A single aspartate, set among leucines on a helix, gives this binding site its character: it is a negative charge beside a greasy surface, and a good partner has to deal with both. The helix belongs to the target, tight junction protein ZO-1, a scaffold protein found where neighbouring cells seal together. The sequence used here may be only one domain of it. The binder is a nanobody, a small single-domain antibody fragment that makes contact mainly through three loops, CDR1, CDR2 and CDR3. Every structure and every outcome below was computed by a structure prediction model; no binding was measured in an assay.

Target sequence: GSHMRPSMKLVKFRKGDSVGLRLAGGNDVGIFVAGVLEDSPAAKEGLEEGDQILRVNNVDFTNIIREEAVLFLLDLPKGEEVTILAQKKKAAGGGLWFSDWL

Starting nanobody: QVQLVESGGGLVQAGGSLRLSCAASGSTIIIDLMGWYRQAPGKQRDFLAVISSNGRTLYADSVKGRFTISRDNAKNTAYLQMNSLKVEDTAVYYCAALNLGPYPQRYWGQGTQVTVSS

Co-folded model of the target and the binder:
């Protein structure tokens, strides 16, 4: 097969009432997945705790402020296709910020 | 280029109210996200509120119920209504704007001083 970048994931699902994610990180360390709701579409498509979110749809998550990231995910319409480019990390940074479940 | 101009800051007694405005000039599109932050001396910049072009809002717990963010999309202007002000609200208040997309563009205002006296 083609040579894949082994740490990268492209996850696609449709937003239900929520995206089923909890975020961690901060403004200068990046946005990470702190939790994925069990049996959610995001979990079924392989998004995992500890993954760094690099992009959601056409939005760059490497330079977004954490509260903006939260609002962006909350503001996505129900039924919208969500495409997440994520990078698997061996250890998440020691950030102190966590979102509510989104 | 987009420039953010804050206004409405000043000196107010505790228990009083202020309304801050942030006008974004130079934009040909409605700005996706507009928000308010503050920084008190010796402290890190704190998030207060953010609003999307669809009117969805998010607030910091510390100001929920006292502060209200709103916007006028036709004017690309965000507002922060601050009620029941406390001495602890004394800070420089910054407006922020973000246009989303593959090349996001972030803008900050220069800040406006709010001083709450007891």
């Amino acid at each position: 097969g083609s040579h894949m970048r082994p740490s990268m994931k492209l996850v696609k699902f449709r937003k239900g009432d929520s995206v089923g994610l909890r975020l961690a990180g901060g403004n200068d360390v990046g946005i990470f997945v702190a939790g994925v709701l069990e049996d959610s579409p995001a979990a079924k498509e392989g998004l995992e705790e500890g993954d760094q979110i690099l992009r959601v749809n056409n939005v760059d998550f490497t330079n977004i402020i954490r509260e903006e990231a939260v609002l962006f995910l909350l503001d996505l319409p129900k039924g919208e296709e969500v495409t997440i480019l994520a990078q698997k990390k061996k250890a998440a940074g020691g950030g102190l910020w966590f979102s509510d479940w989104l | 280029q987009v420039q953010l101009v804050e206004s409405g800051g000043g000196l107010v007694q505790a228990g009083g109210s202020l309304r801050l405005s942030c006008a974004a000039s130079g934009s040909t599109i409605i700005i996706d996200l507009m928000g308010w932050y503050r920084q008190a001396p010796g402290k890190q910049r704190d998030f207060l509120a953010v609003i999307s072009s669809n009117g969805r809002t998010l607030y910091a717990d510390s100001v929920k119920g006292r502060f209200t963010i709103s916007r006028d999309n036709a004017k690309n202007t965000a507002y922060l209504q601050m009620n029941s002000l406390k001495v602890e609200d004394t800070a420089v208040y910054y407006c922020a704007a973000l246009n989303l997309g593959p090349y996001p563009q972030r803008y900050w205002g220069q800040g406006t001083q709010v001083t709450v006296s007891s």

Residues are numbered sequentially along each chain, not by an antibody scheme. The aspartate is the target's Asp75. In the starting model, three binder residues from CDR2 met it: Ser52 and Asn54 by hydrogen bonds, and Arg56 by a salt bridge. Arg56 also lay along the target's Leu71 and Leu74. From CDR1, Leu33 touched the target's Glu68. From CDR3, Leu98 touched Glu68 as well, Leu100 sat against Val59 and Phe72, Pro104 met Asp60, and Arg106 formed a salt bridge with Glu68. Each step below tried a mutation on the running best, the strongest predicted design up to that point.

Step 1 was Gly101→Trp, in CDR3. It was a much poorer predicted binder, and the starting design was kept. Gly101 had only grazed the target's Asn58, Val59 and Asp60. With tryptophan there, the model could not settle on a trustworthy placement, so no new contacts can be read. Bulk is a likely reason, since glycine has no side chain and tryptophan has the largest.

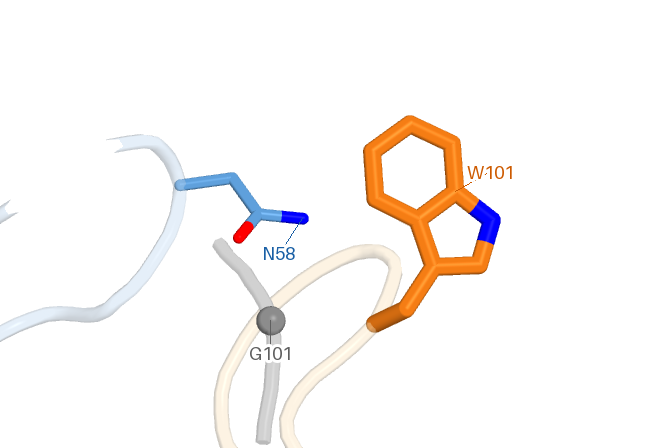
Gly101→Trp in close-up, with the old side chain in gray, the new one in orange and the target's Asn58 in blue. Only one of the repeated predictions is pictured each time, with dashes for its possible hydrogen bonds; some don't hold up in repeat predictions, and the text doesn't count them.

Step 2 was Gly101→Asp, at the same CDR3 position. The model again predicted much weaker binding, and the running best stayed as it was. Once more there was no reliable placement to compare with glycine's light contacts. Aspartate is far smaller than tryptophan, so the two results together suggest that this spot may have little room for any side chain.

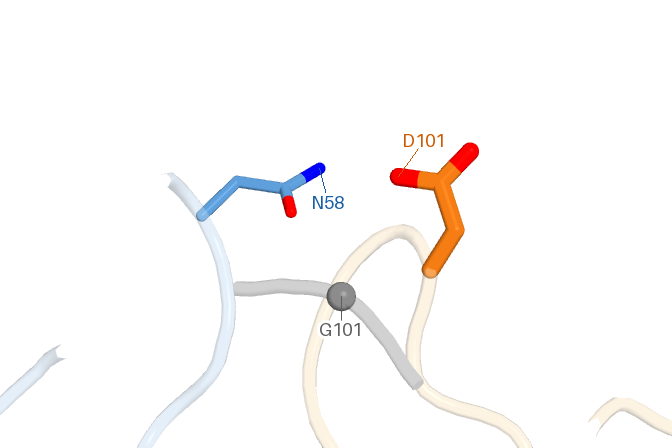
Gly101→Asp, with the variant laid onto the earlier design's pose, near the target's Asn58.

Step 3 was Arg56→Tyr, in CDR2. This was a much poorer predicted binder and was not carried forward. Arg56 had rested on the target's Leu71, Leu74 and Asp75 while pairing its positive charge with Asp75. No dependable pose came back for tyrosine. Tyrosine can cover leucines, but it is neutral, and the loss of the charge probably mattered.

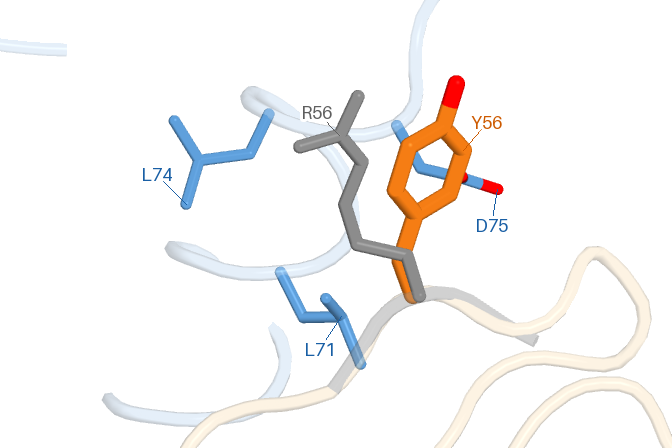
Arg56→Tyr, with the variant laid onto the earlier design's pose, beside the target's Leu71, Leu74 and Asp75.

Step 4 was Ser52→Ile, also in CDR2. Predicted binding weakened greatly, so serine stayed. Ser52 had hydrogen-bonded to the target's Asp75, and the isoleucine variant gave no pose firm enough to interpret. An isoleucine side chain cannot form a hydrogen bond, which would leave Asp75 with one partner fewer.

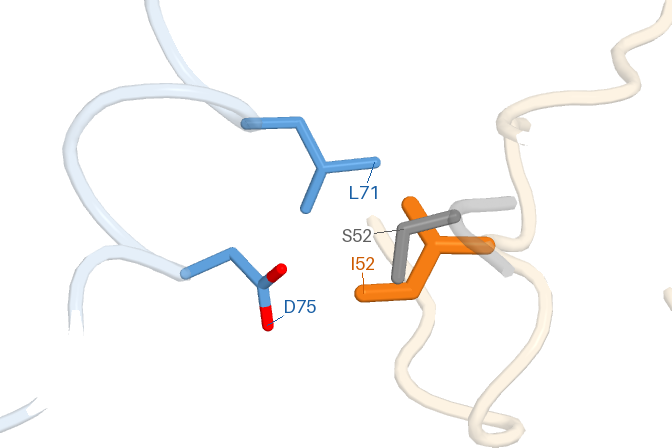
Ser52→Ile in close-up, with the target's Leu71 and Asp75.

Step 5 was Arg56→Phe, back at the CDR2 arginine. The variant was predicted to bind much more weakly, and the running best was unchanged. As with tyrosine, the model found no convincing placement. Phenylalanine suits leucines but offers Asp75 neither charge nor a hydrogen bond, so greasy cover alone seems not to replace arginine.

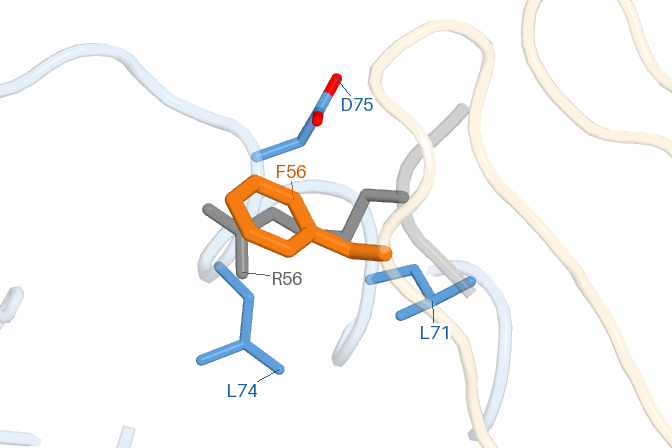
Arg56→Phe in close-up, with the target's Leu71, Leu74 and Asp75.

Step 6 was Leu33→Phe, in CDR1. It was a better predicted binder and became the running best. Leu33 had touched only the target's Glu68, whereas Phe33 reached Glu68, Leu71 and Phe72. The larger aromatic ring probably covers more of the nonpolar surface. Some neighbours shifted too: the binder's Leu58 gained contact with Leu71, while Val50 lost its own. Arg56 kept its salt bridge with Asp75.

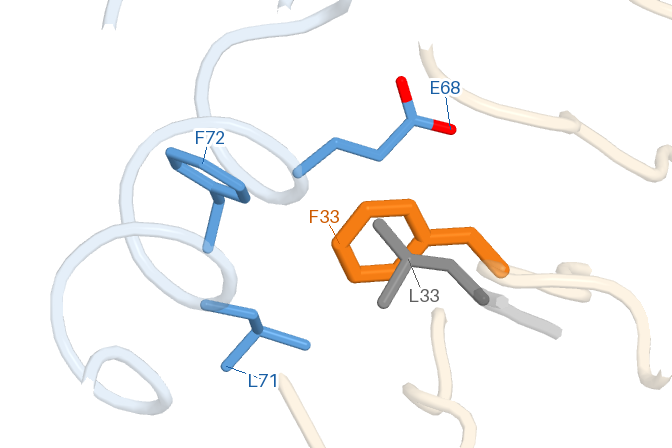
Leu33→Phe in close-up, with the target's Glu68, Leu71 and Phe72.

Step 7 was Phe33→Tyr, which adds one hydroxyl group to that ring. The result was a poorer predicted binder, and Phe33 was retained. Tyr33 touched the same three target residues and even gained a hydrogen bond to the backbone of Phe72. Elsewhere, the backbone hydrogen bond between the binder's Gly101 and the target's Asp60 disappeared. One possible reason is that placing a polar hydroxyl in a mostly greasy spot costs more than the new bond returns.

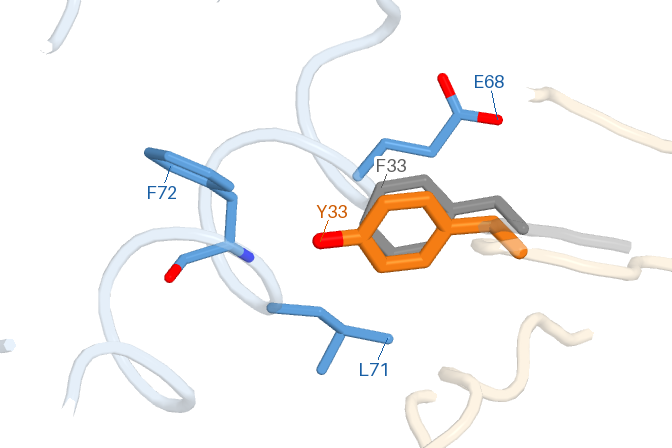
Phe33→Tyr in close-up, with the target's Glu68, Leu71 and Phe72.

Step 8 was Arg56→Asn, in CDR2. It was predicted to bind more weakly, and arginine stayed. Asn56 did hydrogen-bond to the target's Asp75, but it gave up the salt bridge and the contacts with Leu71 and Leu74. The binder's Asn54 also lost its hydrogen bond to Asp75. The shorter, neutral side chain seems able to do only part of arginine's work.

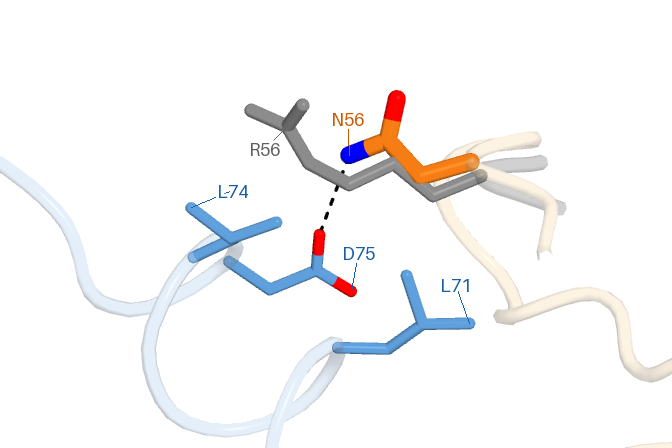
Arg56→Asn in close-up, with the target's Leu71, Leu74 and Asp75.

Step 9 was Phe33→Lys, in CDR1. Predicted binding was much weaker, and the mutation was dropped. Lys33 still touched the target's Glu68, Leu71 and Phe72, and it added a salt bridge with Asp75. On paper that looks like a gain. The likely cost is that a charged, flexible chain is a poor substitute for an aromatic ring against Leu71 and Phe72.

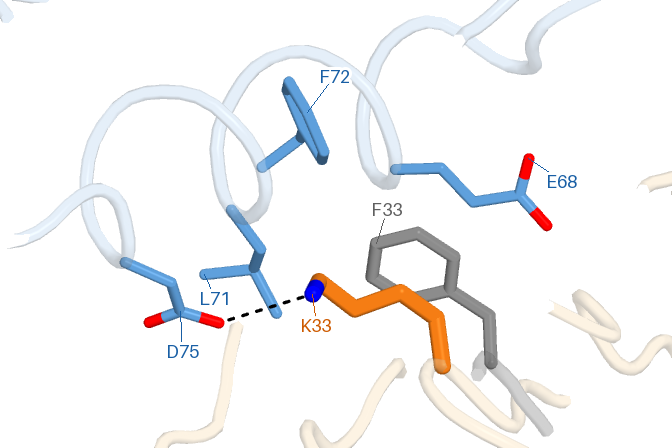
Phe33→Lys in close-up, with the target's Glu68, Leu71, Phe72 and Asp75.

Step 10 was Phe33→Arg, at the same position. This too was a much poorer predicted binder, leaving the running best in place. Arg33 formed salt bridges with both Glu68 and Asp75 of the target, yet it lost Phe72, and the whole binder moved to a shifted pose. The binder's Asn54 no longer hydrogen-bonded to Asp75. As with lysine, new charge pairs apparently did not make up for the lost aromatic ring.

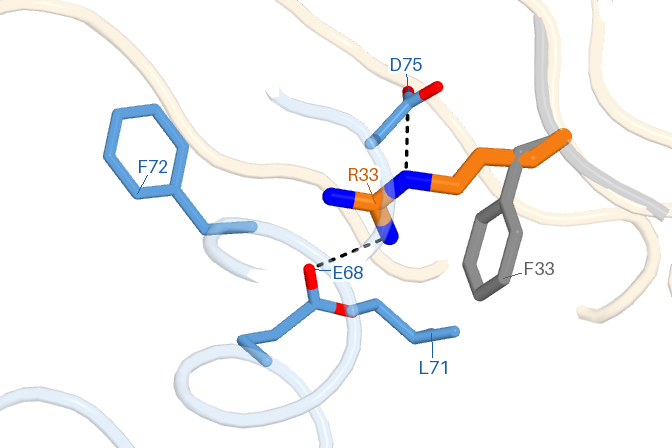
Phe33→Arg, with the old binder laid onto the new pose, near the target's Glu68, Leu71, Phe72 and Asp75.

Step 11 was Leu98→Ile, in CDR3. The model rated it a poorer binder, so leucine remained. Leu98 had touched the target's Ile64 and Glu68; Ile98 kept only Glu68. The backbone hydrogen bond from the binder's Gly101 to Asp60 was lost as well. Both side chains are greasy and equal in size, so the difference probably lies in their shape.

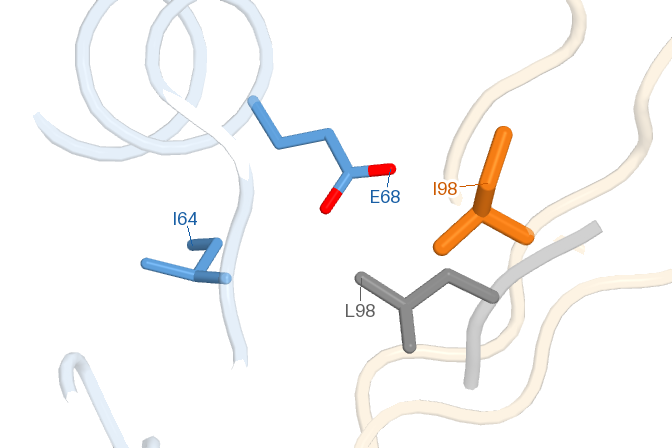
Leu98→Ile in close-up, with the target's Ile64 and Glu68.

Step 12 was Leu100→Tyr, also in CDR3. It was predicted to bind more weakly and was set aside. Tyr100 touched the same target residues as leucine had, Val59 and Phe72. The changes came nearby, where Gly101 lost its backbone bond to Asp60 and Pro104 lost its contact with that same residue. Tyrosine's extra size may have disturbed this part of the loop.

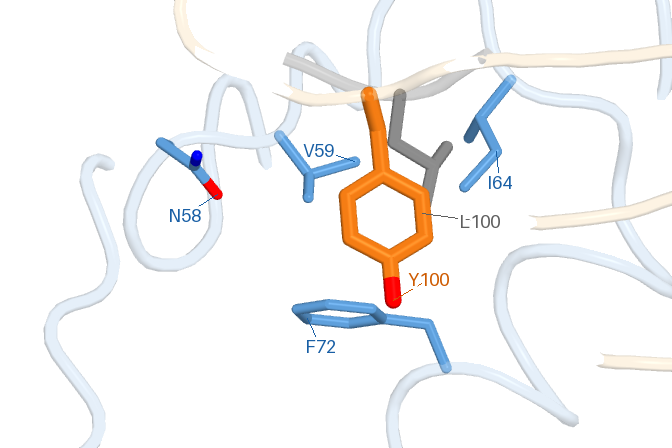
Leu100→Tyr in close-up, with the target's Asn58, Val59, Ile64 and Phe72.

Step 13 was Arg56→Lys, which keeps the positive charge in CDR2. Even so, it was a much poorer predicted binder, and Arg56 was kept. Lys56 held the salt bridge with the target's Asp75 but no longer lay against Leu71 or Leu74. Charge alone therefore seems insufficient here; arginine's larger side chain also covered the leucines.

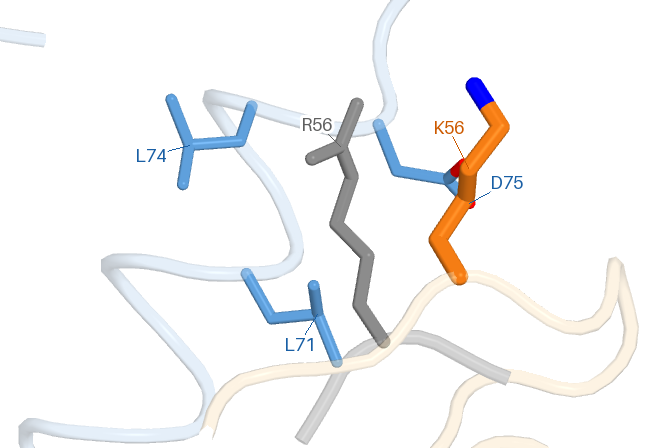
Arg56→Lys in close-up, with the target's Leu71, Leu74 and Asp75.

Step 14 was Pro104→Asn, in CDR3. This was a better predicted binder and became the running best. Pro104 had simply rested on the target's Asp60, while the side chain of Asn104 hydrogen-bonded to the backbone of Asp60 and Asn63. That is a plausible source of the gain, since proline's side chain cannot form hydrogen bonds. There were losses too: Leu98 moved off Ile64, and Arg106 gave up a hydrogen bond to the backbone of Asn63.

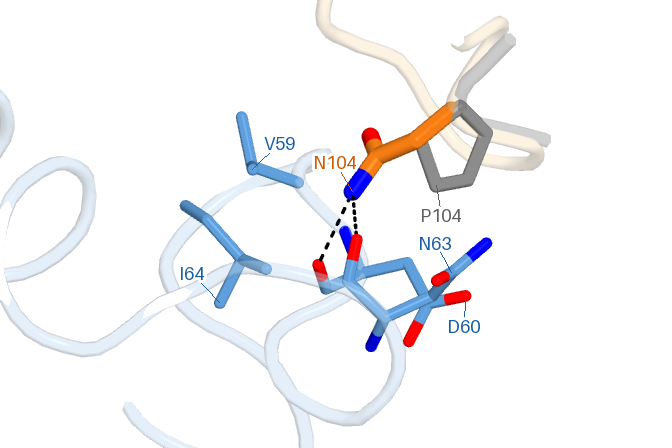
Pro104→Asn in close-up, with the target's Val59, Asp60, Asn63 and Ile64.

Step 15 was Tyr103→Thr, next door in CDR3. Predicted binding was essentially unchanged, and the running best kept its tyrosine. Neither side chain made a lasting contact with the target, which fits the flat result.

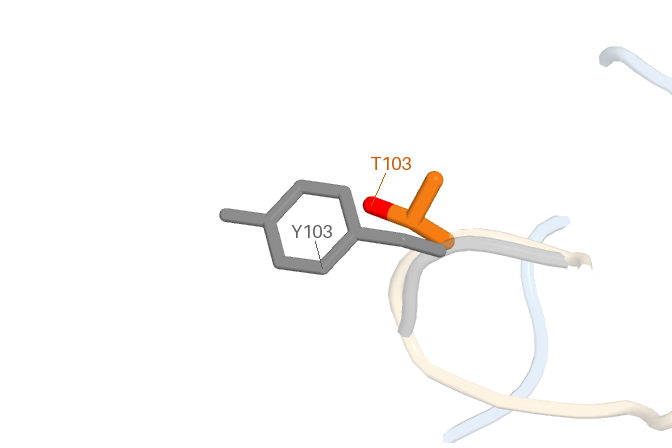
Tyr103→Thr in close-up, where no target residue lies close enough to be drawn.

Step 16 was Val50→Met, in CDR2. It was predicted to bind more tightly and was carried forward. Val50 had only brushed the target's Glu67, Glu68 and Leu71, whereas Met50 settled against Glu68 and Leu71. Methionine's longer nonpolar chain probably reaches them better. Around it, Arg56 exchanged its salt bridge with Asp75 for ordinary contact and gained a hydrogen bond to the backbone of Leu74, while Arg106 regained its bond to the backbone of Asn63.

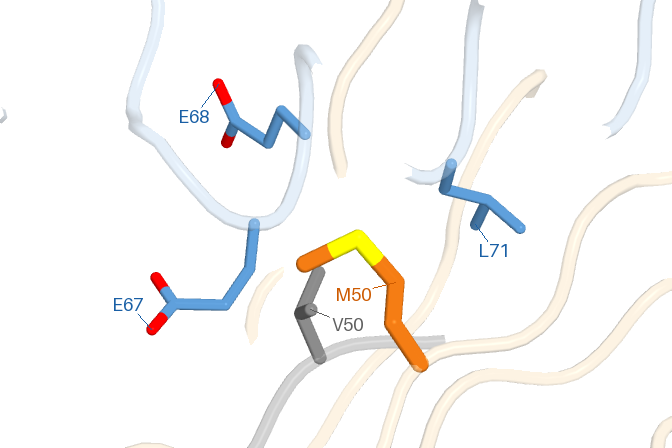
Val50→Met in close-up, with the target's Glu67, Glu68 and Leu71.

The best design overall was therefore the starting nanobody with Leu33→Phe + Pro104→Asn + Val50→Met. It was a far better predicted binder than the start, and the model was confident in its interface.

Final nanobody: QVQLVESGGGLVQAGGSLRLSCAASGSTIIIDFMGWYRQAPGKQRDFLAMISSNGRTLYADSVKGRFTISRDNAKNTAYLQMNSLKVEDTAVYYCAALNLGPYNQRYWGQGTQVTVSS

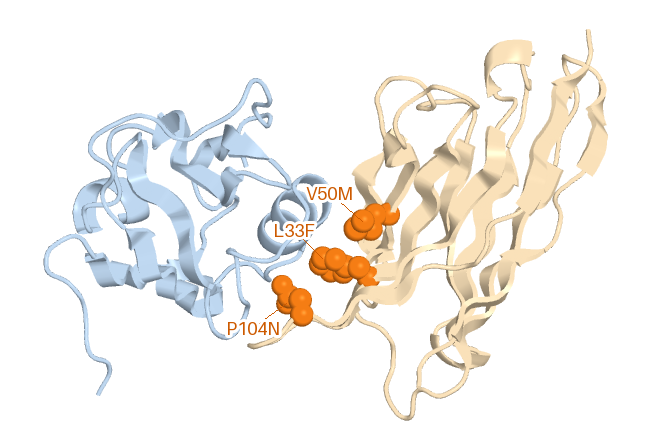
The whole final complex, with the target in pale blue, the binder in pale orange and the side chains that differ from the start shown as orange spheres.

What does this target want from a binder? Around the target's Leu71 and Phe72, the predictions favor a nonpolar aromatic side chain at position 33: phenylalanine surpassed leucine, while tyrosine, lysine and arginine all fell behind it, even when they gained polar contacts. Position 50 favors a long, greasy methionine over valine, though no other replacement was tried.

Near Asp75, the predictions favor serine at 52 and arginine at 56. Arginine outdid tyrosine, phenylalanine, asparagine and lysine, which suggests a need for both polar reach and cover over the leucines. Its salt bridge may not be essential, because the final model lacks it.

In CDR3, leucine is favored at 98 and 100, each against the one alternative tested, and asparagine at 104, where it can bond to the target's backbone. Glycine is best left at 101, since both a large and a small replacement did badly. Position 103 seems tolerant, on the evidence of one mutation.

The main things to avoid are charge at position 33, side chains at 101, and the assumption that an added hydrogen bond or salt bridge must help. Whether any of these designs really binds ZO-1 remains unknown.